A surface that mixes arginines with exposed nonpolar side chains asks two things of a binder: it must cover the greasy parts without leaving nearby charges cut off from water and unpaired. The lysophospholipase from Actinomycetes presented such a surface, built from helices and loops, to a 63-residue minibinder. No experimental measurements entered this work; all structures and binding effects were computational predictions.

Target sequence: MRICVIGDELTAGMGDARGLGWVGRVIARTPTEEPAFVAQLAVPHENTTELSARWETETQRRFTPMADNRLVLGLGATDLEEGLSLARSRLNLANILDGASSNRIACFVVGPPPRTDLDADTLAALSDAFADVCHRRHIPYVETFAPLRAHEQWHADVAASDGVHPGQAGYGLLAWLVLHNGWHSWLGLPEAG

Starting binder: MSEQDKIVEIEHTNSSGDTFIIRAKKKDAESILRFADFLKGKSAETLKSWLEDQAEEVIVKEK

Predicted complex (target, then binder):
């Protein structure tokens, strides 16, 4: 199994002093019969236009046609920060997911968590747009915005960090959401206890 | 060495009565206890595993 993880600085675990992020915490709880190859390919501040342009060439260097190739997308709020329309964000994600499907790459998508420096209704709309693109394609989508929007620990952890990004506790919450929203099922693994 | 980087010892008890001794940086202690409270309904094994990703050391006290 070969897993490529793409996204922005949240997917890279930026600000986690443990160096794990949510990806490291999820992979540590992912028992596979054979060792899996996992590549972290996140780019800081990357929007979905930029991600759409690079994902295939980056991932094809880590994938092989005969392997079980899997793409994990950690989607952030950078599209809003850079003024992309919802229509552009939908199209960018659709192109990535359709391109992956055409190459027999299984996808798993993690949505953007809350940002206090961004309009909450606008970020909710972005998350709903990404969820809709995934659901129409029967691709797993982990909703992080709604469960974390009113979550005291999430907001306290972001405030204790830099007011924008989580620290280690917030990355723990993201990893928890991923693991409990179809991660093992997507990999064909028994659920963790 | 920063005061916030000093290792402190904190305690948490889950809903089942298991007590955890947690050694962590002072700056992380409050967030660790909040995360432990989020997991308070989980087994000692689960709680220890998740807290070890955030703390320097986690020990489950024997009953």
């Amino acid at each position: 199994m070969r897993i490529c993880v793409i996204g922005d600085e949240l997917t890279a675990g930026m600000g986690d002093a443990r160096g794990l992020g949510w990806v490291g915490r999820v992979i540590a709880r992912t028992p596979t019969e054979e060792p899996a190859f996992v590549a972290q390919l996140a780019v800081p501040h990357e929007n979905t236009t930029e991600l759409s342009a690079r994902w295939e060439t980056e991932t094809q260097r880590r994938f092989t046609p005969m392997a079980d190739n899997r793409l994990v997308l950690g989607l952030g709020a950078t599209d809003l920060e850079e003024g992309l329309s919802l229509a552009r964000s939908r199209l960018n994600l659709a192109n990535i997911l359709d391109g992956a499907s055409s190459n027999r790459i299984a996808c798993f998508v993690v949505g953007p968590p809350p940002r206090t420096d961004l309009d909450a209704d606008t970020l909710a709309a972005l998350s709903d747009a990404f969820a809709d693109v995934c659901h129409r394609r029967h691709i797993p989508y982990v909703e992080t915005f709604a469960p974390l929007r009113a979550h005291e620990q999430w907001h306290a952890d972001v405030a204790a960090s830099d007011g924008v990004h989580p620290g280690q506790a917030g990355y723990g919450l993201l990893a928890w959401l991923v693991l409990h929203n179809g991660w093992h099922s997507w990999l064909g693994l028994p659920e963790a206890g | 060495m920063s005061e916030q980087d000093k290792i402190v010892e904190i305690e948490h008890t889950n809903s089942s009565g298991d007590t955890f001794i947690i050694r962590a940086k002072k700056k992380d202690a409050e967030s660790i206890l909040r995360f432990a409270d989020f997991l308070k309904g989980k087994s000692a094994e689960t709680l220890k595993s998740w807290l070890e990703d955030q703390a320097e050391e986690v020990i489950v006290k024997e009953k």

In the starting model, binder F35, F38 and L39 on helix 1, K42 in the following loop, and T46 and W50 on helix 2 covered a target patch comprising G172, L173, A175, W176 and L179. Binder S49, D53, A55 and E56 made polar contacts among target R18, R25 and R29. Each variant was built on the best design so far, called the template, and compared with it.

## Variant 1: positions 39 and 55

The predicted outcome of L39→M + A55→V was a large loss of binding. Binder L39 had rested against target W176, and the backbone of loop residue A55 had hydrogen-bonded to target R18. The variant could not be placed reliably on the target. Methionine's flexibility or valine's branching might have been responsible, and neither was kept.

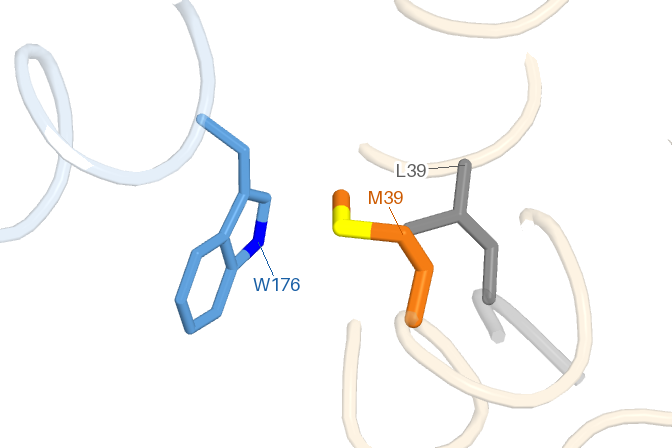
L39→M beside target W176, with the old side chain gray, the new one orange and target residues blue. Each close-up shows one of several predicted models, with close polar atoms joined by dashes; the text counts only contacts that most of the models share.

## Variant 2: positions 46 and 54

Applied to the template, T46→E + Q54→L was predicted to disfavor binding. On binder helix 2, T46 had touched target W176, while Q54 had lain against target Q168 and made a backbone hydrogen bond to it. No dependable pose emerged. A carboxylate beside the indole may have been costly, although the leucine could also have contributed.

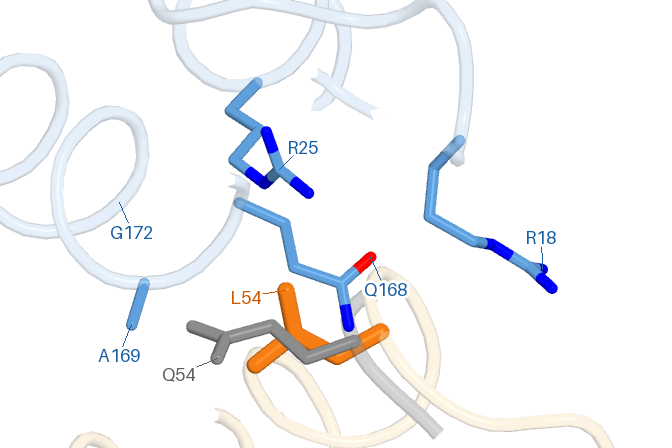
Q54→L among target R18, R25 and Q168.

## Variant 3: positions 52 and 56

Under E52→K + E56→K, the predicted affinity fell sharply. Binder E52, on helix 2, had only grazed target R18, but E56, on strand 3, had formed a salt bridge with it. The variant's placement was uncertain. Two charge reversals near an arginine plausibly turned attraction into repulsion, and the starting design remained the template.

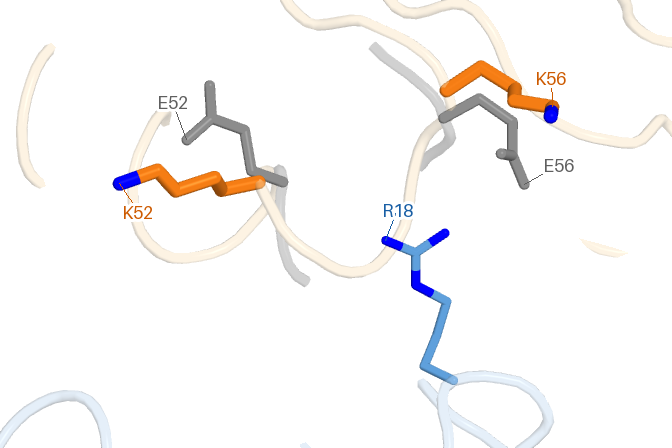
E52→K + E56→K near target R18, overlaid on the earlier design's pose.

## Variant 4: position 54

The computed outcome of Q54→M was a gain in binding. Like the glutamine, binder M54 lay against target Q168, but its backbone hydrogen bond went to target R18 instead. Elsewhere, binder D28 gained a hydrogen bond to target Q168, and binder R34 gained contact with target D157. Methionine may have offered similar reach with a smaller cost for shedding water. This variant became the template.

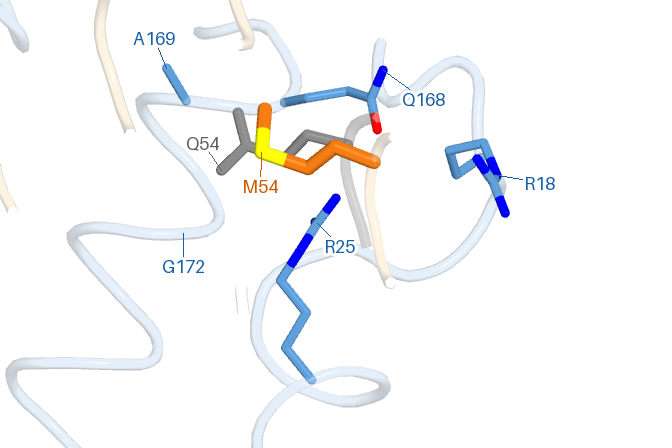
Q54→M among target R18, R25 and Q168.

## Variant 5: positions 39 and 54

In the model, L39→S + M54→T strongly disfavored binding and left no trustworthy pose. Binder L39 had covered part of target W176, and M54 had reached target Q168. Both replacements were smaller and more polar, so either could have left a gap in the packing.

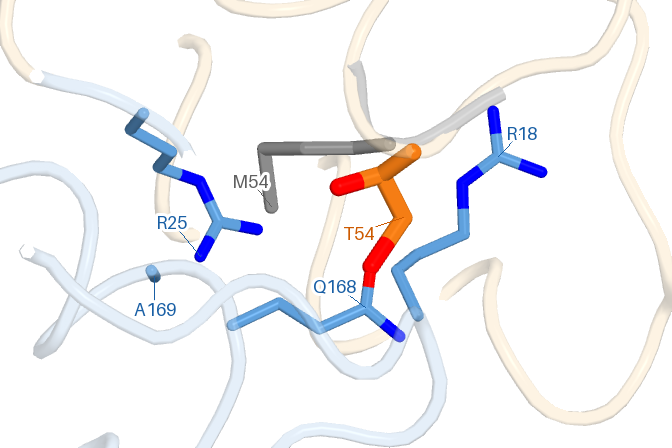
M54→T near target R18, R25 and Q168.

## Variant 6: position 50

Under W50→T, the expected affinity dropped steeply, and the complex could no longer be modelled with confidence. From helix 2, the binder's tryptophan had spanned target R25, R29, G172, A175, W176 and L179. Threonine has little of the indole's broad, flat surface. Because this mutation came alone, it marked W50 as a likely anchor.

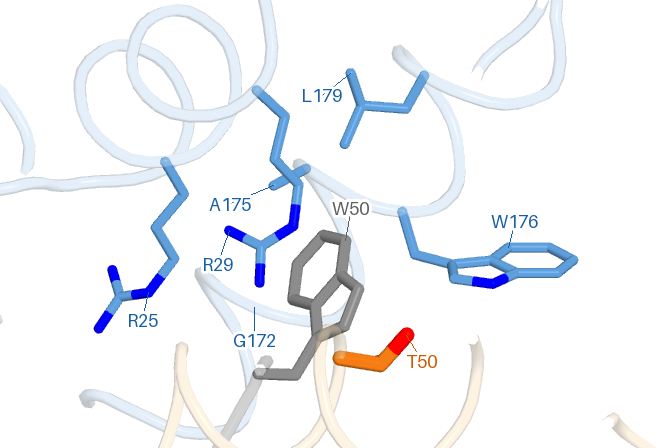
W50→T amid target R29, G172, A175, W176 and L179.

## Variant 7: positions 34 and 49

The predicted outcome of R34→M + S49→D was no real change in binding. On helix 1, binder R34 had touched target A156 and formed a salt bridge with target D157; methionine settled against target E152 and Q153 instead. On helix 2, binder D49 kept serine's backbone hydrogen bond to target R29 and added a salt bridge. Binder F38 also lost contact with target H151, and binder W50 with target R25. One ion pair may have compensated for the other, and the template stayed as it was.

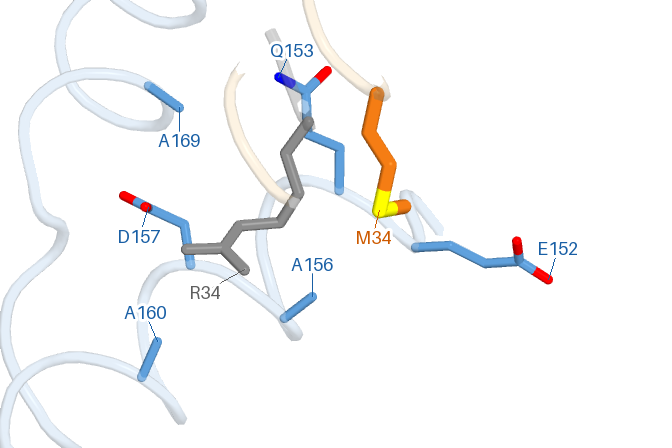
R34→M near target E152, Q153, A156 and D157.

## Variant 8: positions 39 and 53

Introduced into the template, L39→M + D53→Y was computed to weaken binding greatly. Binder L39 had touched target W176, while D53, on helix 2, had lain against target L20 and paired with target R29. No credible pose was found. Tyrosine removed a charge and added bulk, but L39→M had appeared in another large predicted loss, so the cause stayed open.

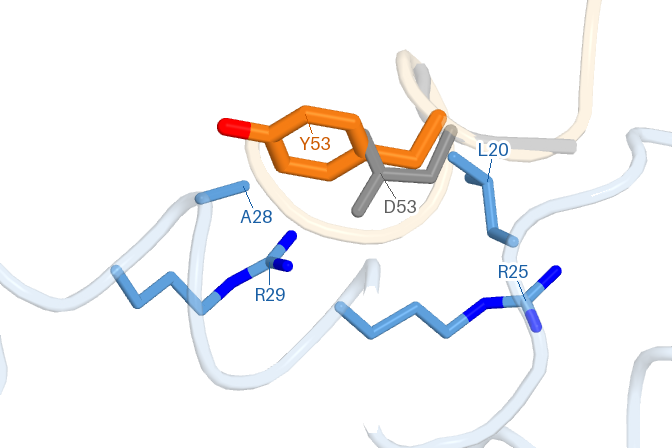
D53→Y near target L20, R25 and R29, overlaid on the earlier design's pose.

## Variant 9: positions 38 and 54

Under F38→L + M54→K, the modelled affinity moved far downward, with no reliable placement. Binder F38 had bridged target H151, L173 and W176, a span leucine might not cover. Binder M54 had lain against target Q168 with its backbone bonded to target R18, so lysine could have brought a positive charge close to another.

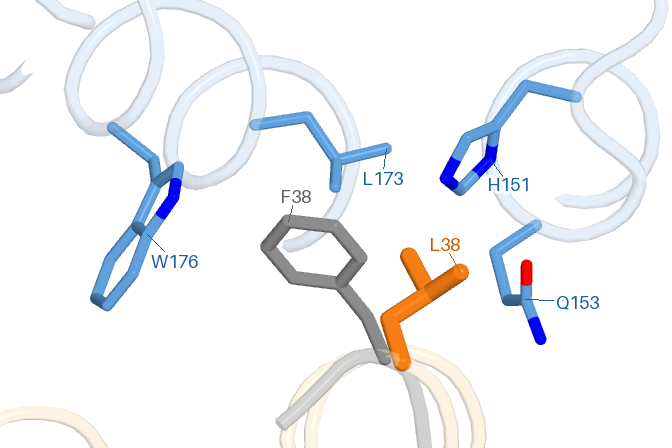
F38→L among target H151, L173 and W176, overlaid on the earlier design's pose.

## Variant 10: positions 42 and 54

The expected outcome of K42→T + M54→N was a loss of binding. Binder T42 still touched target W176, as the lysine had. Binder N54 stayed against target Q168 but exchanged the backbone bond to target R18 for a hydrogen bond to target R25. On helix 1, binder R34, D37 and F38 lost contacts with target D157, Q153 and H151, respectively. The two shorter side chains may have shifted how that helix sat.

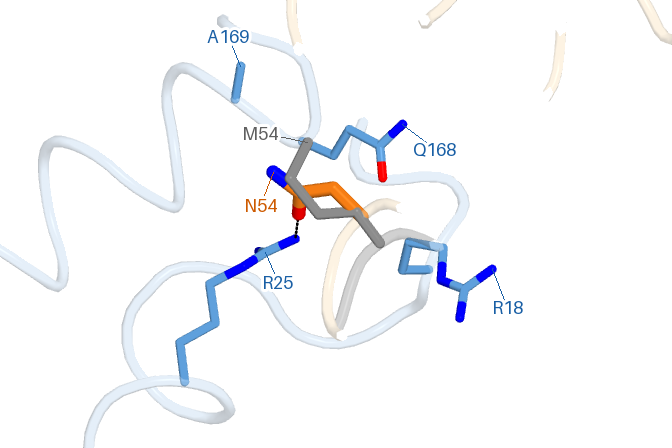
M54→N near target R18, R25 and Q168.

## Variant 11: positions 53 and 54

Applied to the template, D53→Y + M54→Q was predicted to disfavor binding heavily. It removed the aspartate that had paired with target R29 and the methionine beside target Q168, and gave no convincing pose. Restoring glutamine made this simply the starting design with D53→Y. Since that design had held a defined pose, the comparison implicated the tyrosine, probably through lost charge pairing or crowding.

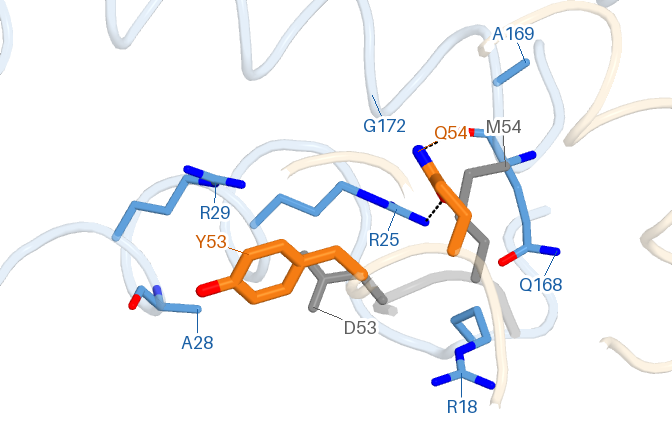
D53→Y + M54→Q near target R18, R25, R29 and Q168.

## Variant 12: positions 55 and 56

Under A55→V + E56→K, the computed affinity declined sharply. Binder V55 lost alanine's backbone hydrogen bond to target R18 and merely brushed it. Binder E56 had only skimmed that arginine in this template, as did K56. Hydrogen bonds from binder D28 to target Q168 and from binder S31 to the backbone of target A169 also disappeared. A disturbed loop or charge repulsion could each account for the decline.

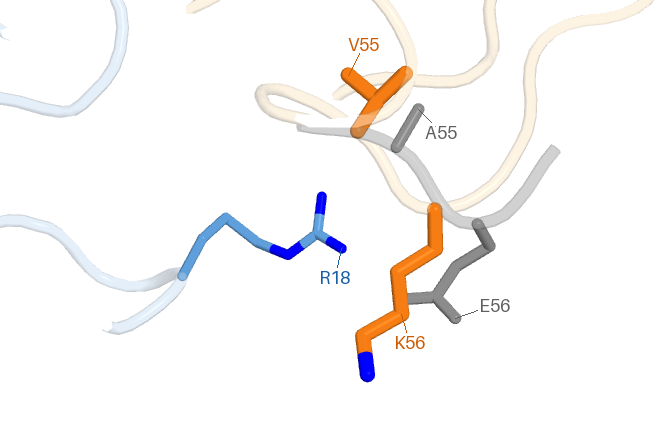
A55→V + E56→K beside target R18.

## Variant 13: positions 4 and 49

The predicted outcome of Q4→E + S49→D was a large gain in binding. Binder position 4, in a loop, had no lasting target contact before or after. Binder D49 again added a salt bridge to target R29 while keeping the backbone bond, this time with binder R34 intact. The backbone bond of binder M54 moved from target R18 to Q168, and binder D28 lost its bond to target Q168. The added ion pair was the likelier explanation, but neither mutation was tried alone. Both were carried forward in the new template.

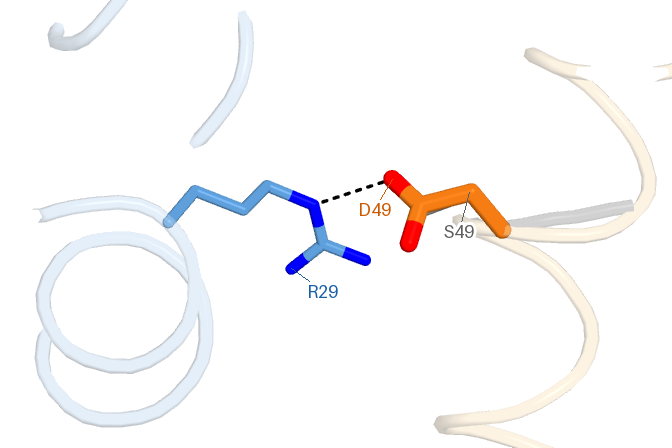
S49→D beside target R29.

## Variant 14: position 41

On this template, G41→D was expected to disfavor binding. Neither residue in this binder loop made a persistent target contact, yet binder R34 lost its packing against target D157, and binder E56 its salt bridge with target R18. Local contacts did not explain this; glycine may have allowed a backbone turn that aspartate adopted less easily.

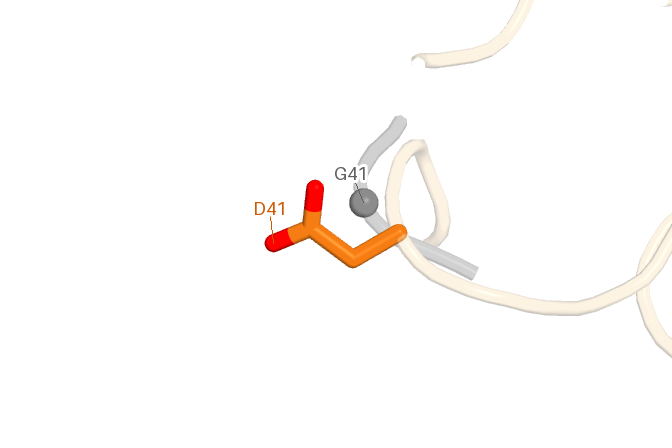
G41→D, with no target residue near enough to be drawn.

## Variant 15: position 38

Under F38→Y, the predicted affinity fell a long way. Binder Y38 retained target H151 and L173 but lost W176. Binder D28 regained its hydrogen bond to target Q168, while binder R34 lost packing against target D157. The only chemical addition was a hydroxyl, which suggested that this niche lacked the room or a polar partner for it.

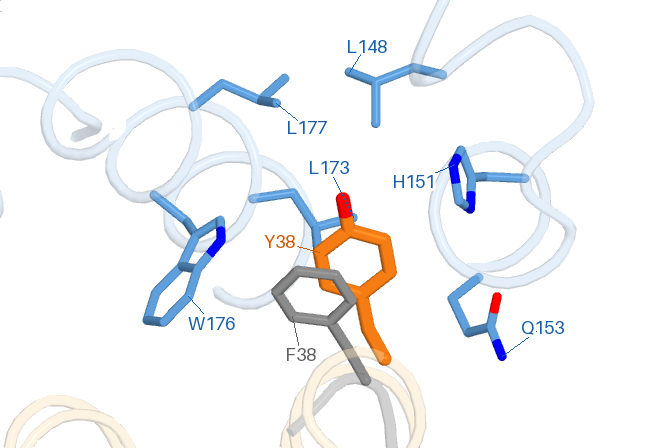
F38→Y among target H151, L173 and W176.

## Variant 16: positions 42 and 50

The modelled outcome of K42→E + W50→F was a large loss of binding. Binder E42 still touched target W176. Binder F50 kept target R29, W176 and L179 but no longer reached G172 or A175. Binder S31 lost hydrogen bonds to target D157 and A169, and binder T46 left target W176, although binder D28 and M54 gained bonds to target Q168 and R18, respectively. The smaller ring probably underfilled the site, consistent with W50→T, but the charge reversal could have contributed.

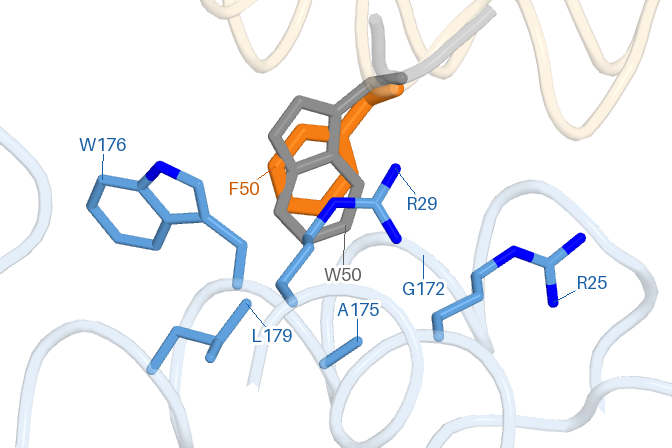
W50→F amid target R29, G172, A175, W176 and L179.

## The resulting design

Variant 13 was the best overall, carrying Q4→E + S49→D + Q54→M. Its predicted binding was far better than that of the starting design, and its interface was modelled with confidence.

Final binder: MSEEDKIVEIEHTNSSGDTFIIRAKKKDAESILRFADFLKGKSAETLKDWLEDMAEEVIVKEK

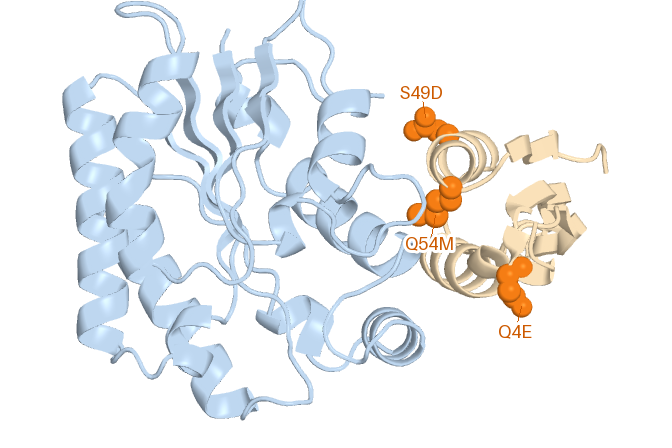
The whole final complex, with the target pale blue, the binder pale orange and side chains that differ from the start as orange spheres.

## What this target wanted

The predictions favored a closely fitted aromatic core: tryptophan at binder position 50, reaching from target R29 across G172, A175, W176 and L179, and phenylalanine at binder position 38, against target H151, L173 and W176. Binder F35, L39, K42 and T46 completed that patch, though none was tested alone. Methionine was preferred to glutamine at binder position 54, beside target Q168.

Around the core, the predictions favored complementary charges: binder D49 and D53 at target R29, binder E56 at target R18, and binder R34 at target D157, although support came mostly from paired mutations. They argued against shrinking binder W50, adding a hydroxyl to F38, putting tyrosine in place of D53 or aspartate in place of G41, and, less certainly, placing lysines near the target's arginines.